User: What is the target, and where does the binder sit?

Advisor: It is archaemetzincin from Aeropyrum. The minibinder covers target strands carrying exposed leucines and an adjoining helix with tyrosines and acidic side chains. Every structure and binding outcome here is computed, not measured.

User: The target sequence is: MESSLTFLLLPVGFPGEVLVTLARRAREAMPVPSLWLASTDPLEPPIEAYSWERMQFDAEKVNEHIHSVLYDYVREGIRIIGVVDADGYIPGFNFVFGLASTALGVATVYTRRLKTGGNGLYTERLLKEVLHEAGHLLGLDHCSNRECVMSFSRSVEEVDRKAPLFCSSCKAKLVLKYGSRGQ

The starting binder is: RRRRRRRFRRALRRLLDFLWRLLAKGEDIQVFFFFNIKKKGGKYTFKFSVEVEEDGKRRFVFFFNLRLER

This is the structural model for those sequences.
Amino acid sequence: MESSLTFLLLPVGFPGEVLVTLARRAREAMPVPSLWLASTDPLEPPIEAYSWERMQFDAEKVNEHIHSVLYDYVREGIRIIGVVDADGYIPGFNFVFGLASTALGVATVYTRRLKTGGNGLYTERLLKEVLHEAGHLLGLDHCSNRECVMSFSRSVEEVDRKAPLFCSSCKAKLVLKYGSRGQ
Amino acid sequence: RRRRRRRFRRALRRLLDFLWRLLAKGEDIQVFFFFNIKKKGGKYTFKFSVEVEEDGKRRFVFFFNLRLER
């Protein structure tokens, strides 16, 4: 079998009609051949992962929950990116836009902070964060090129400054590991 | 129980192989994964169907119903 670069976009806590177009755009932005599935039926968020004090989900626990529920998909090589209609954190951080649990093949993106400035900004920010987490799931670290989708973003303004594209260095790493687009 | 999970995984693999062959035909293929995930008594059940959009036309290609217990 060819390299199994299959992603599932999974809505968590909302009906995910927006994920259909997002999956197509993510496939088009990938520098290597990849299959992108979009689920419109949501998974319920795990209540046990929610911190009522913070009003946030623990992203590590959400990723573990998704892995547990969808283990058979992960075992067949599907990488899962959950889109969570909430705010997220990890211990030691005030919030995260997303978290990749690379050993689990699962990542999540948290949309609450992305939703400022209207639908056009939101959809671009969401695409960038999905591609960022996909890059982590494929083995990329953060990139020092501030315009690269793999750069670390501390705010939505920093997300807005980067492109929904992998820079030439990150693209080269993916091509080396998984092969070139169109091959 | 393990047999049901193996049948599910084999069906999933066959679906993925089919979808990859469709993708090889052109770039403009989008796969929609419609599934219902229900939790009852700590168990999950899955039903799913798959549609493909090619050149703006959507067609139904798979339906699968599996109960997976834990």
């Amino acid at each position: 079998m060819e390299s199994s670069l299959t992603f599932l976009l999974l809505p968590v806590g909302f009906p995910g009609e927006v994920l259909v177009t997002l999956a197509r755009r993510a496939r088009e932005a990938m520098p290597v051949p990849s299959l992108w599935l979009a689920s419109t039926d949501p998974l319920e968020p795990p209540i046990e992962a929610y911190s009522w004090e913070r009003m946030q989900f623990d992203a590590e626990k959400v990723n573990e929950h998704i892995h547990s529920v969808l283990y058979d998909y992960v075992r067949e090589g599907i990488r899962i990116i959950g889109v969570v209609d909430a705010d997220g954190y990890i211990p030691g951080f005030n919030f995260v836009f997303g978290l990749a649990s690379t050993a689990l093949g699962v990542a999540t993106v948290y949309t609450r902070r992305l939703k400022t400035g209207g639908n056009g900004l939101y959809t671009e920010r969401l695409l960038k964060e999905v591609l960022h987490e996909a890059g982590h799931l494929l083995g990329l670290d953060h990139c020092s090129n501030r315009e690269c989708v793999m750069s670390f973003s501390r705010s939505v303004e920093e997300v807005d400054r980067k492109a929904p594209l992998f820079c030439s260095s990150c693209k080269a790493k993916l091509v080396l590991k998984y092969g070139s687009r169109g091959q | 129980r393990r047999r049901r999970r193996r049948r599910f995984r084999r069906a999933l693999r066959r679906l993925l192989d089919f979808l990859w062959r469709l993708l090889a035909k052109g770039e403009d293929i989008q796969v929609f994964f419609f599934f219902n995930i229900k939790k009852k008594g700590g168990k999950y059940t899955f039903k799913f169907s798959v549609e493909v959009e090619e050149d703006g036309k959507r067609r139904f290609v798979f339906f699968f119903n599996l109960r997976l217990e834990r």

Does p.Trp20Lys+p.Phe33Tyr+p.Phe46Val leave predicted binding intact?

Advisor: No, it impairs it. Binder Trp20 lies against target Leu5 and Leu35, binder Phe33 against target Leu8, Leu37 and Tyr73, and binder Phe46 against target Val69 and Leu70. The variant cannot be placed reliably. Disturbed hydrophobic packing is plausible, and the start remains the incumbent.

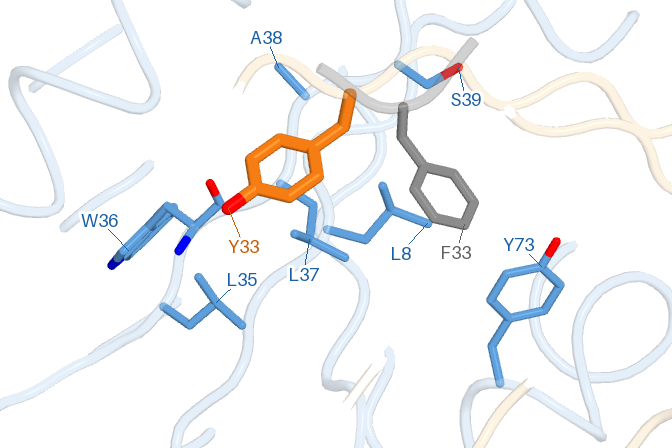
Binder p.Phe33Tyr, overlaid on the earlier pose near target Leu8, Leu37 and Tyr73, with the old side chain gray, the new orange and the target blue. The close-ups each come from a single predicted structure, whose polar contacts are dashed; a bond that most other predictions lack is treated as absent in the text.

User: Is p.Leu16Met+p.Gln30Arg predicted to bind more strongly or weakly?

Advisor: Far more weakly. Binder helix residue Leu16 meets target Ile78, and binder strand residue Gln30 meets target Arg24. An arginine there might repel Arg24, but no reliable pose emerges to check.

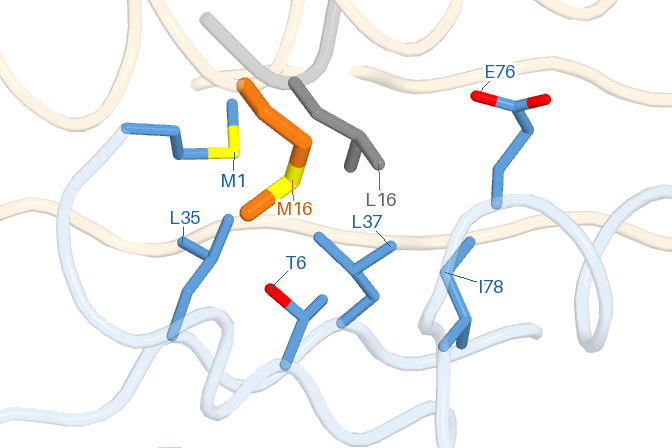
Binder p.Leu16Met, overlaid on the earlier pose near target Leu35, Leu37 and Ile78.

User: Does modelled binding get worse or better with p.Arg5His+p.Phe35Met?

Advisor: Better, so it becomes the incumbent. Binder His5 trades arginine's salt bridge to target Asp72 for a hydrogen bond and close contact. Binder loop residue Met35 leaves target Leu10, reaches Leu8 and Tyr73, and adds a backbone hydrogen bond with Ser39. Its flexibility may help, though either mutation could be responsible.

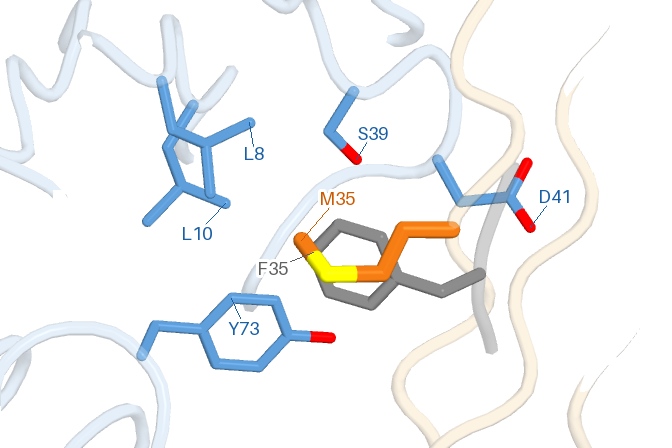
Binder p.Phe35Met beside target Leu8, Leu10, Ser39 and Tyr73.

User: Is p.Phe8Lys+p.Asp28Glu a predicted improvement on the incumbent?

Advisor: No, a large step backward. Binder Phe8 rests on target Asp72 and Tyr73, whereas lysine finds no lasting partner despite the nearby acid. Binder loop residue 28 loses only a glancing touch with target Arg27, so the missing ring is the likelier cause.

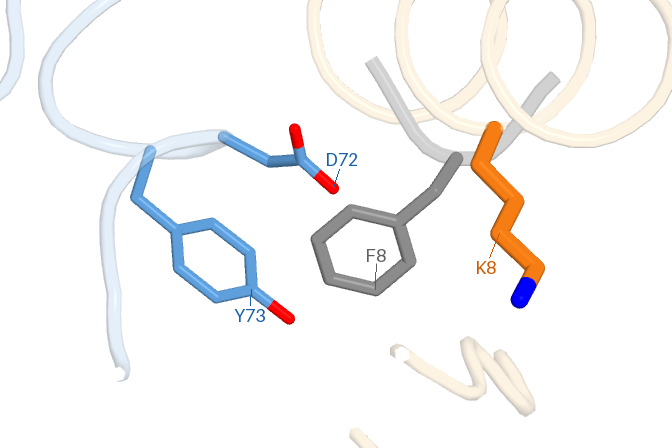
Binder p.Phe8Lys beside target Asp72 and Tyr73.

User: Is the binder improved by p.Leu19Ile+p.Asp28Ser?

Advisor: It appears not; predicted binding worsens. Binder Ile19 meets target Leu35 just as leucine does, and binder Ser28 drops that faint contact with target Arg27. These small differences leave the decline unexplained.

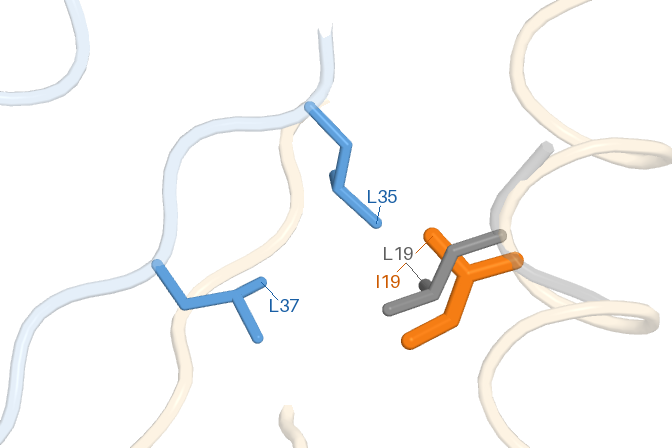
Binder p.Leu19Ile beside target Leu35 and Leu37.

User: Would swapping the incumbent for p.Met35Glu+p.Tyr44Phe improve our hit?

Advisor: No, it is a predicted setback. Binder Glu35 gives up target Leu8 and Tyr73 and merely skims Ser39 to Asp41, while binder Phe44 loosens tyrosine's hold on target Val69. A charge probably suits methionine's hydrophobic niche poorly.

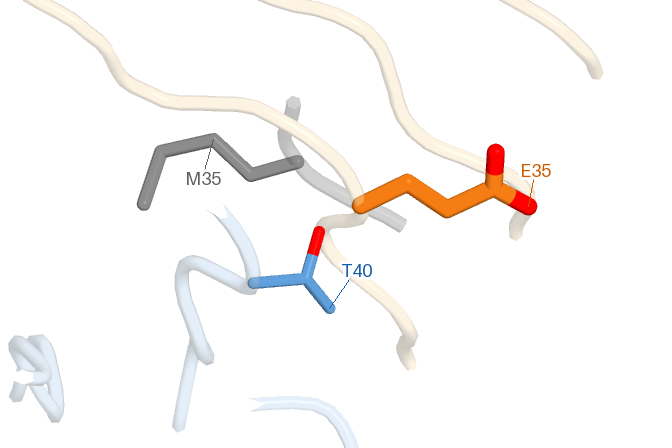
Binder p.Met35Glu near target Thr40, with the old binder overlaid on the new pose.

User: Does p.Phe8Leu+p.Phe34Tyr leave predicted binding intact?

Advisor: Yes, essentially untouched, and the incumbent stays. Binder Leu8 keeps target Asp72 but loses Tyr73, and binder Tyr34 meets target Thr40 as phenylalanine does. Position 8 may therefore need hydrophobic bulk more than a ring.

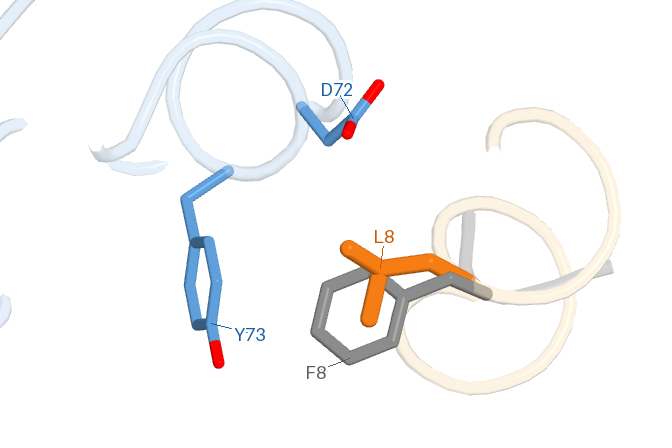
Binder p.Phe8Leu beside target Asp72 and Tyr73.

User: Stronger or weaker in the predictions: p.Met35Ser+p.Tyr44Val?

Advisor: Weaker. Binder Ser35 keeps the backbone hydrogen bond with target Ser39 but loses Leu8 and Tyr73, and binder Val44 loses target Val69. Both side chains are probably too short to cover these surfaces.

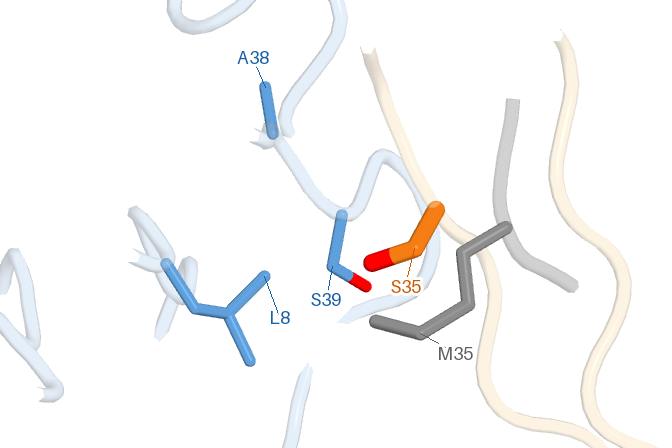
Binder p.Met35Ser near target Leu8, Ala38 and Ser39, with the old binder overlaid on the new pose.

User: Is predicted binding worse or better with p.Phe32Ile+p.Phe48Leu?

Advisor: Much better, making this the incumbent. Binder Ile32 retains target Val20, and binder Leu48 settles against target Tyr73, which phenylalanine only grazes. Binder Val31 gains a backbone hydrogen bond with target Ala38, and binder Asp28 a salt bridge with target Arg24, though some other contacts lapse. The smaller side chains may together let the strands seat better.

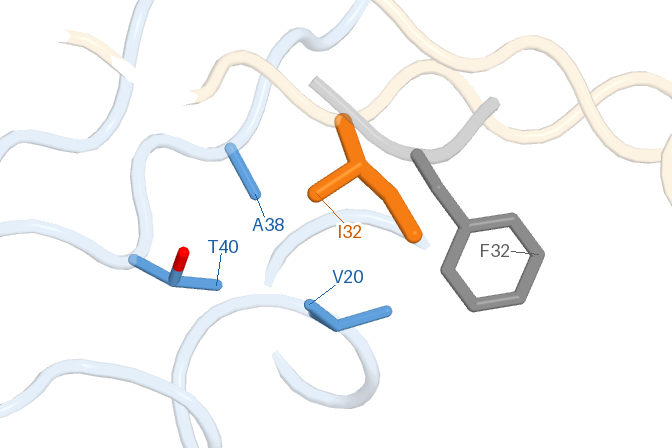
Binder p.Phe32Ile beside target Val20, Ala38 and Thr40.

User: Is p.Leu16Asp+p.Leu48Tyr expected to beat the incumbent?

Advisor: No, it falls far behind, without a dependable pose. The original binder leucines cover target Ile78 and Tyr73, respectively. Aspartate would put charge against a hydrophobic surface and tyrosine might crowd its spot, but both explanations are guesses.

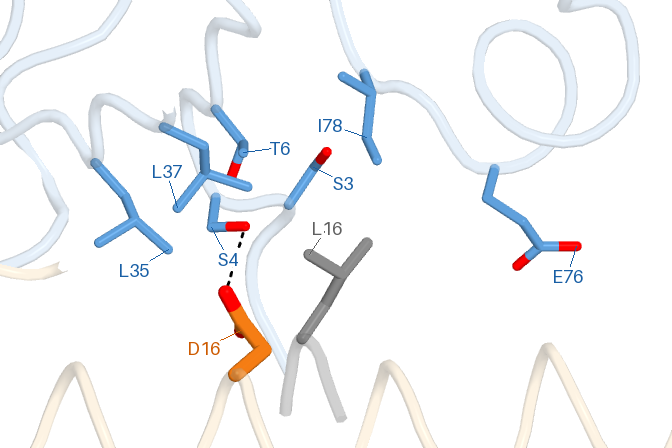
Binder p.Leu16Asp near target Leu35, Leu37 and Ile78.

User: Does p.Trp20His+p.Asp28Glu+p.Phe46Tyr improve the binder?

Advisor: It appears so in the predictions, and it becomes the incumbent. Binder His20 touches less than tryptophan but keeps target Leu5, Leu35 and the hydrogen bond to Thr6. Binder Tyr46 keeps target Tyr73, adds Leu70 and hydrogen-bonds to Asp72, as its new hydroxyl allows. Binder Glu28 loses salt bridges to target Arg24 and Arg27, while binder Met35 and Asn36 gain backbone hydrogen bonds with target Asp41. No mutation can claim sole credit.

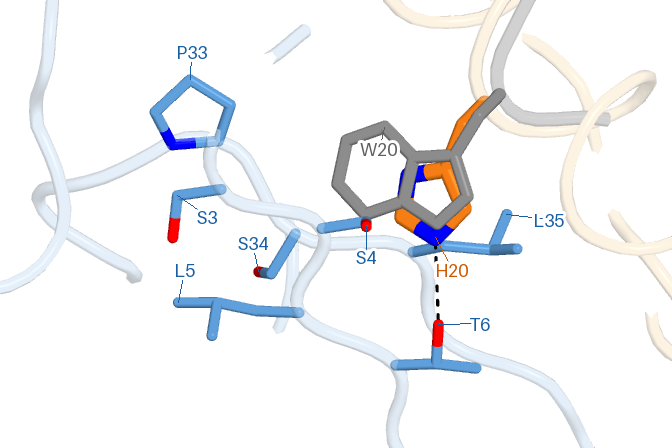
Binder p.Trp20His beside target Leu5, Thr6 and Leu35.

User: Would p.His5Gly+p.Phe33Gln make a better hit than the incumbent?

Advisor: No, a large predicted setback. Binder Gly5 loses the hydrogen bond to target Asp72. Binder Gln33 loses phenylalanine's contacts with target Leu8, Leu37 and Tyr73, plus its backbone pairing with Ala38 and Thr40. Binder Val31 also unpairs, suggesting that the ring helps anchor the strand.

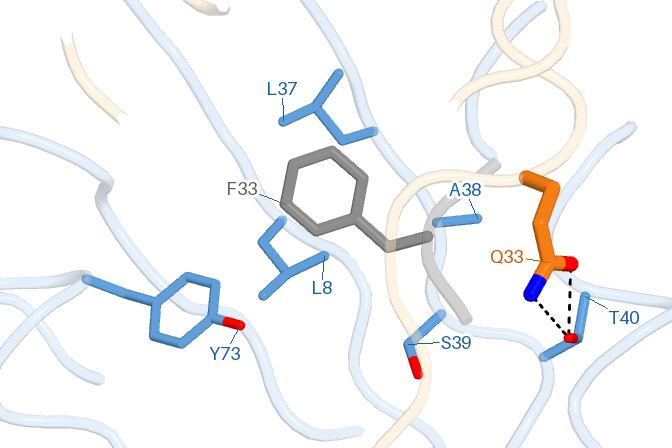
Binder p.Phe33Gln beside target Leu8, Leu37, Ala38, Thr40 and Tyr73.

User: Does modelled binding survive p.Phe34Tyr+p.Arg70Met intact?

Advisor: No, it is impaired. Binder Met70 keeps target Val69 but loses Tyr71 and arginine's hydrogen bond to the Ser68 backbone, which methionine's side chain cannot donate. Binder residue 34 only brushes target Thr40 and Asp41 either way, though it may still contribute to the decline.

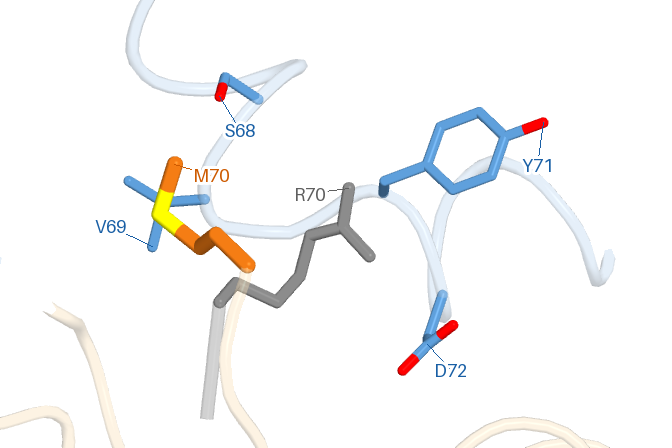
Binder p.Arg70Met beside target Ser68, Val69 and Tyr71.

User: Is p.Leu23Met+p.Glu28Ser+p.Phe33Leu predicted to be stronger or weaker?

Advisor: Far weaker. Binder Met23 adds target Pro33 to leucine's contacts with Ser34 and Leu35, and binder Ser28 just reaches target Arg27. Binder Leu33 preserves the backbone pairing but loses target Tyr73. That missing aromatic contact is a plausible cause, though not isolated.

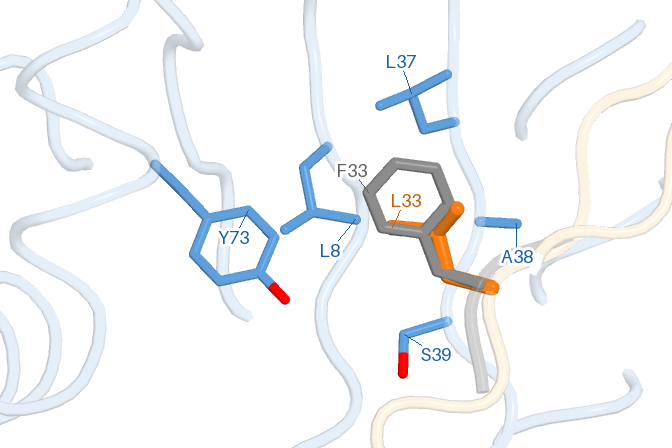
Binder p.Phe33Leu beside target Leu8, Leu37 and Tyr73.

User: Does p.Leu19Ile+p.Phe34Tyr make predicted binding worse or better?

Advisor: Much worse. Binder Ile19 still meets target Leu35, and binder Tyr34 still brushes target Thr40 and Asp41. Elsewhere, binder His20 loses target Leu5, and binder Met35 loses target Ser39 and Asp41. Isoleucine's branching may strain the helix, but the direct contacts offer no explanation.

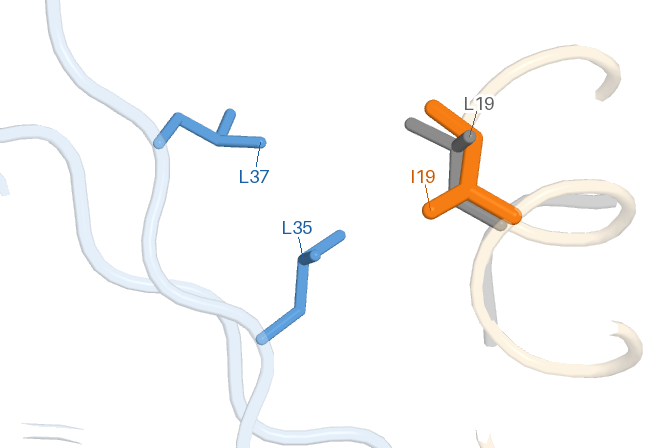
Binder p.Leu19Ile beside target Leu35 and Leu37.

User: Which design is best overall?

Advisor: The one carrying p.Arg5His+p.Trp20His+p.Asp28Glu+p.Phe32Ile+p.Phe35Met+p.Phe46Tyr+p.Phe48Leu. It is predicted to bind far better than the start, with a confidently modelled interface.

Its sequence is: RRRRHRRFRRALRRLLDFLHRLLAKGEEIQVIFFMNIKKKGGKYTYKLSVEVEEDGKRRFVFFFNLRLER

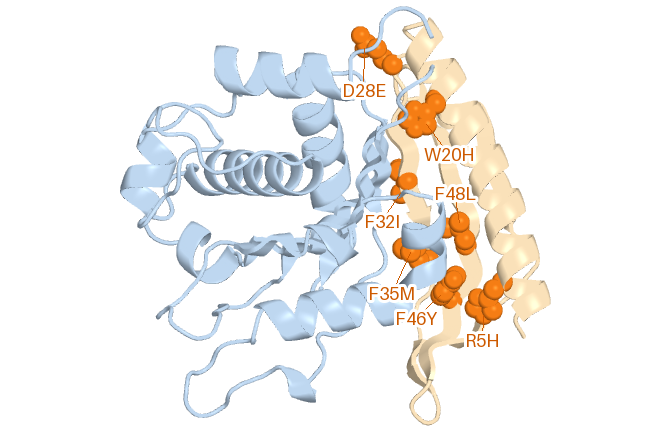
The final complex, with the target pale blue, the binder pale orange and side chains differing from the start as orange spheres.

User: What does this target want from a binder?

Advisor: The predictions favor hydrophobic cover around target Leu8, Leu37 and Tyr73, supplied by binder Phe33, Met35 and Leu48. They also favor a binder strand paired with target Ala38 and Thr40, with Ile32 against target Val20. Along the binder helix, they favor hydrophobic bulk at 8, leucines at 16, 19 and 23, and a ring at 20 that hydrogen-bonds to target Thr6.

At the polar rim, binder His5 and Tyr46 hydrogen-bond to target Asp72, binder Tyr44 to target His65, and binder Arg70 to the target Ser68 backbone. Binder Arg9 and Arg13 form salt bridges with target Glu76, though neither is varied.

The predictions disfavor charge at binder positions 8, 16 and 35, short side chains at 35 and 44, isoleucine at 19, and replacing Phe33. Because the mutations come in groups, each single-position preference remains an inference.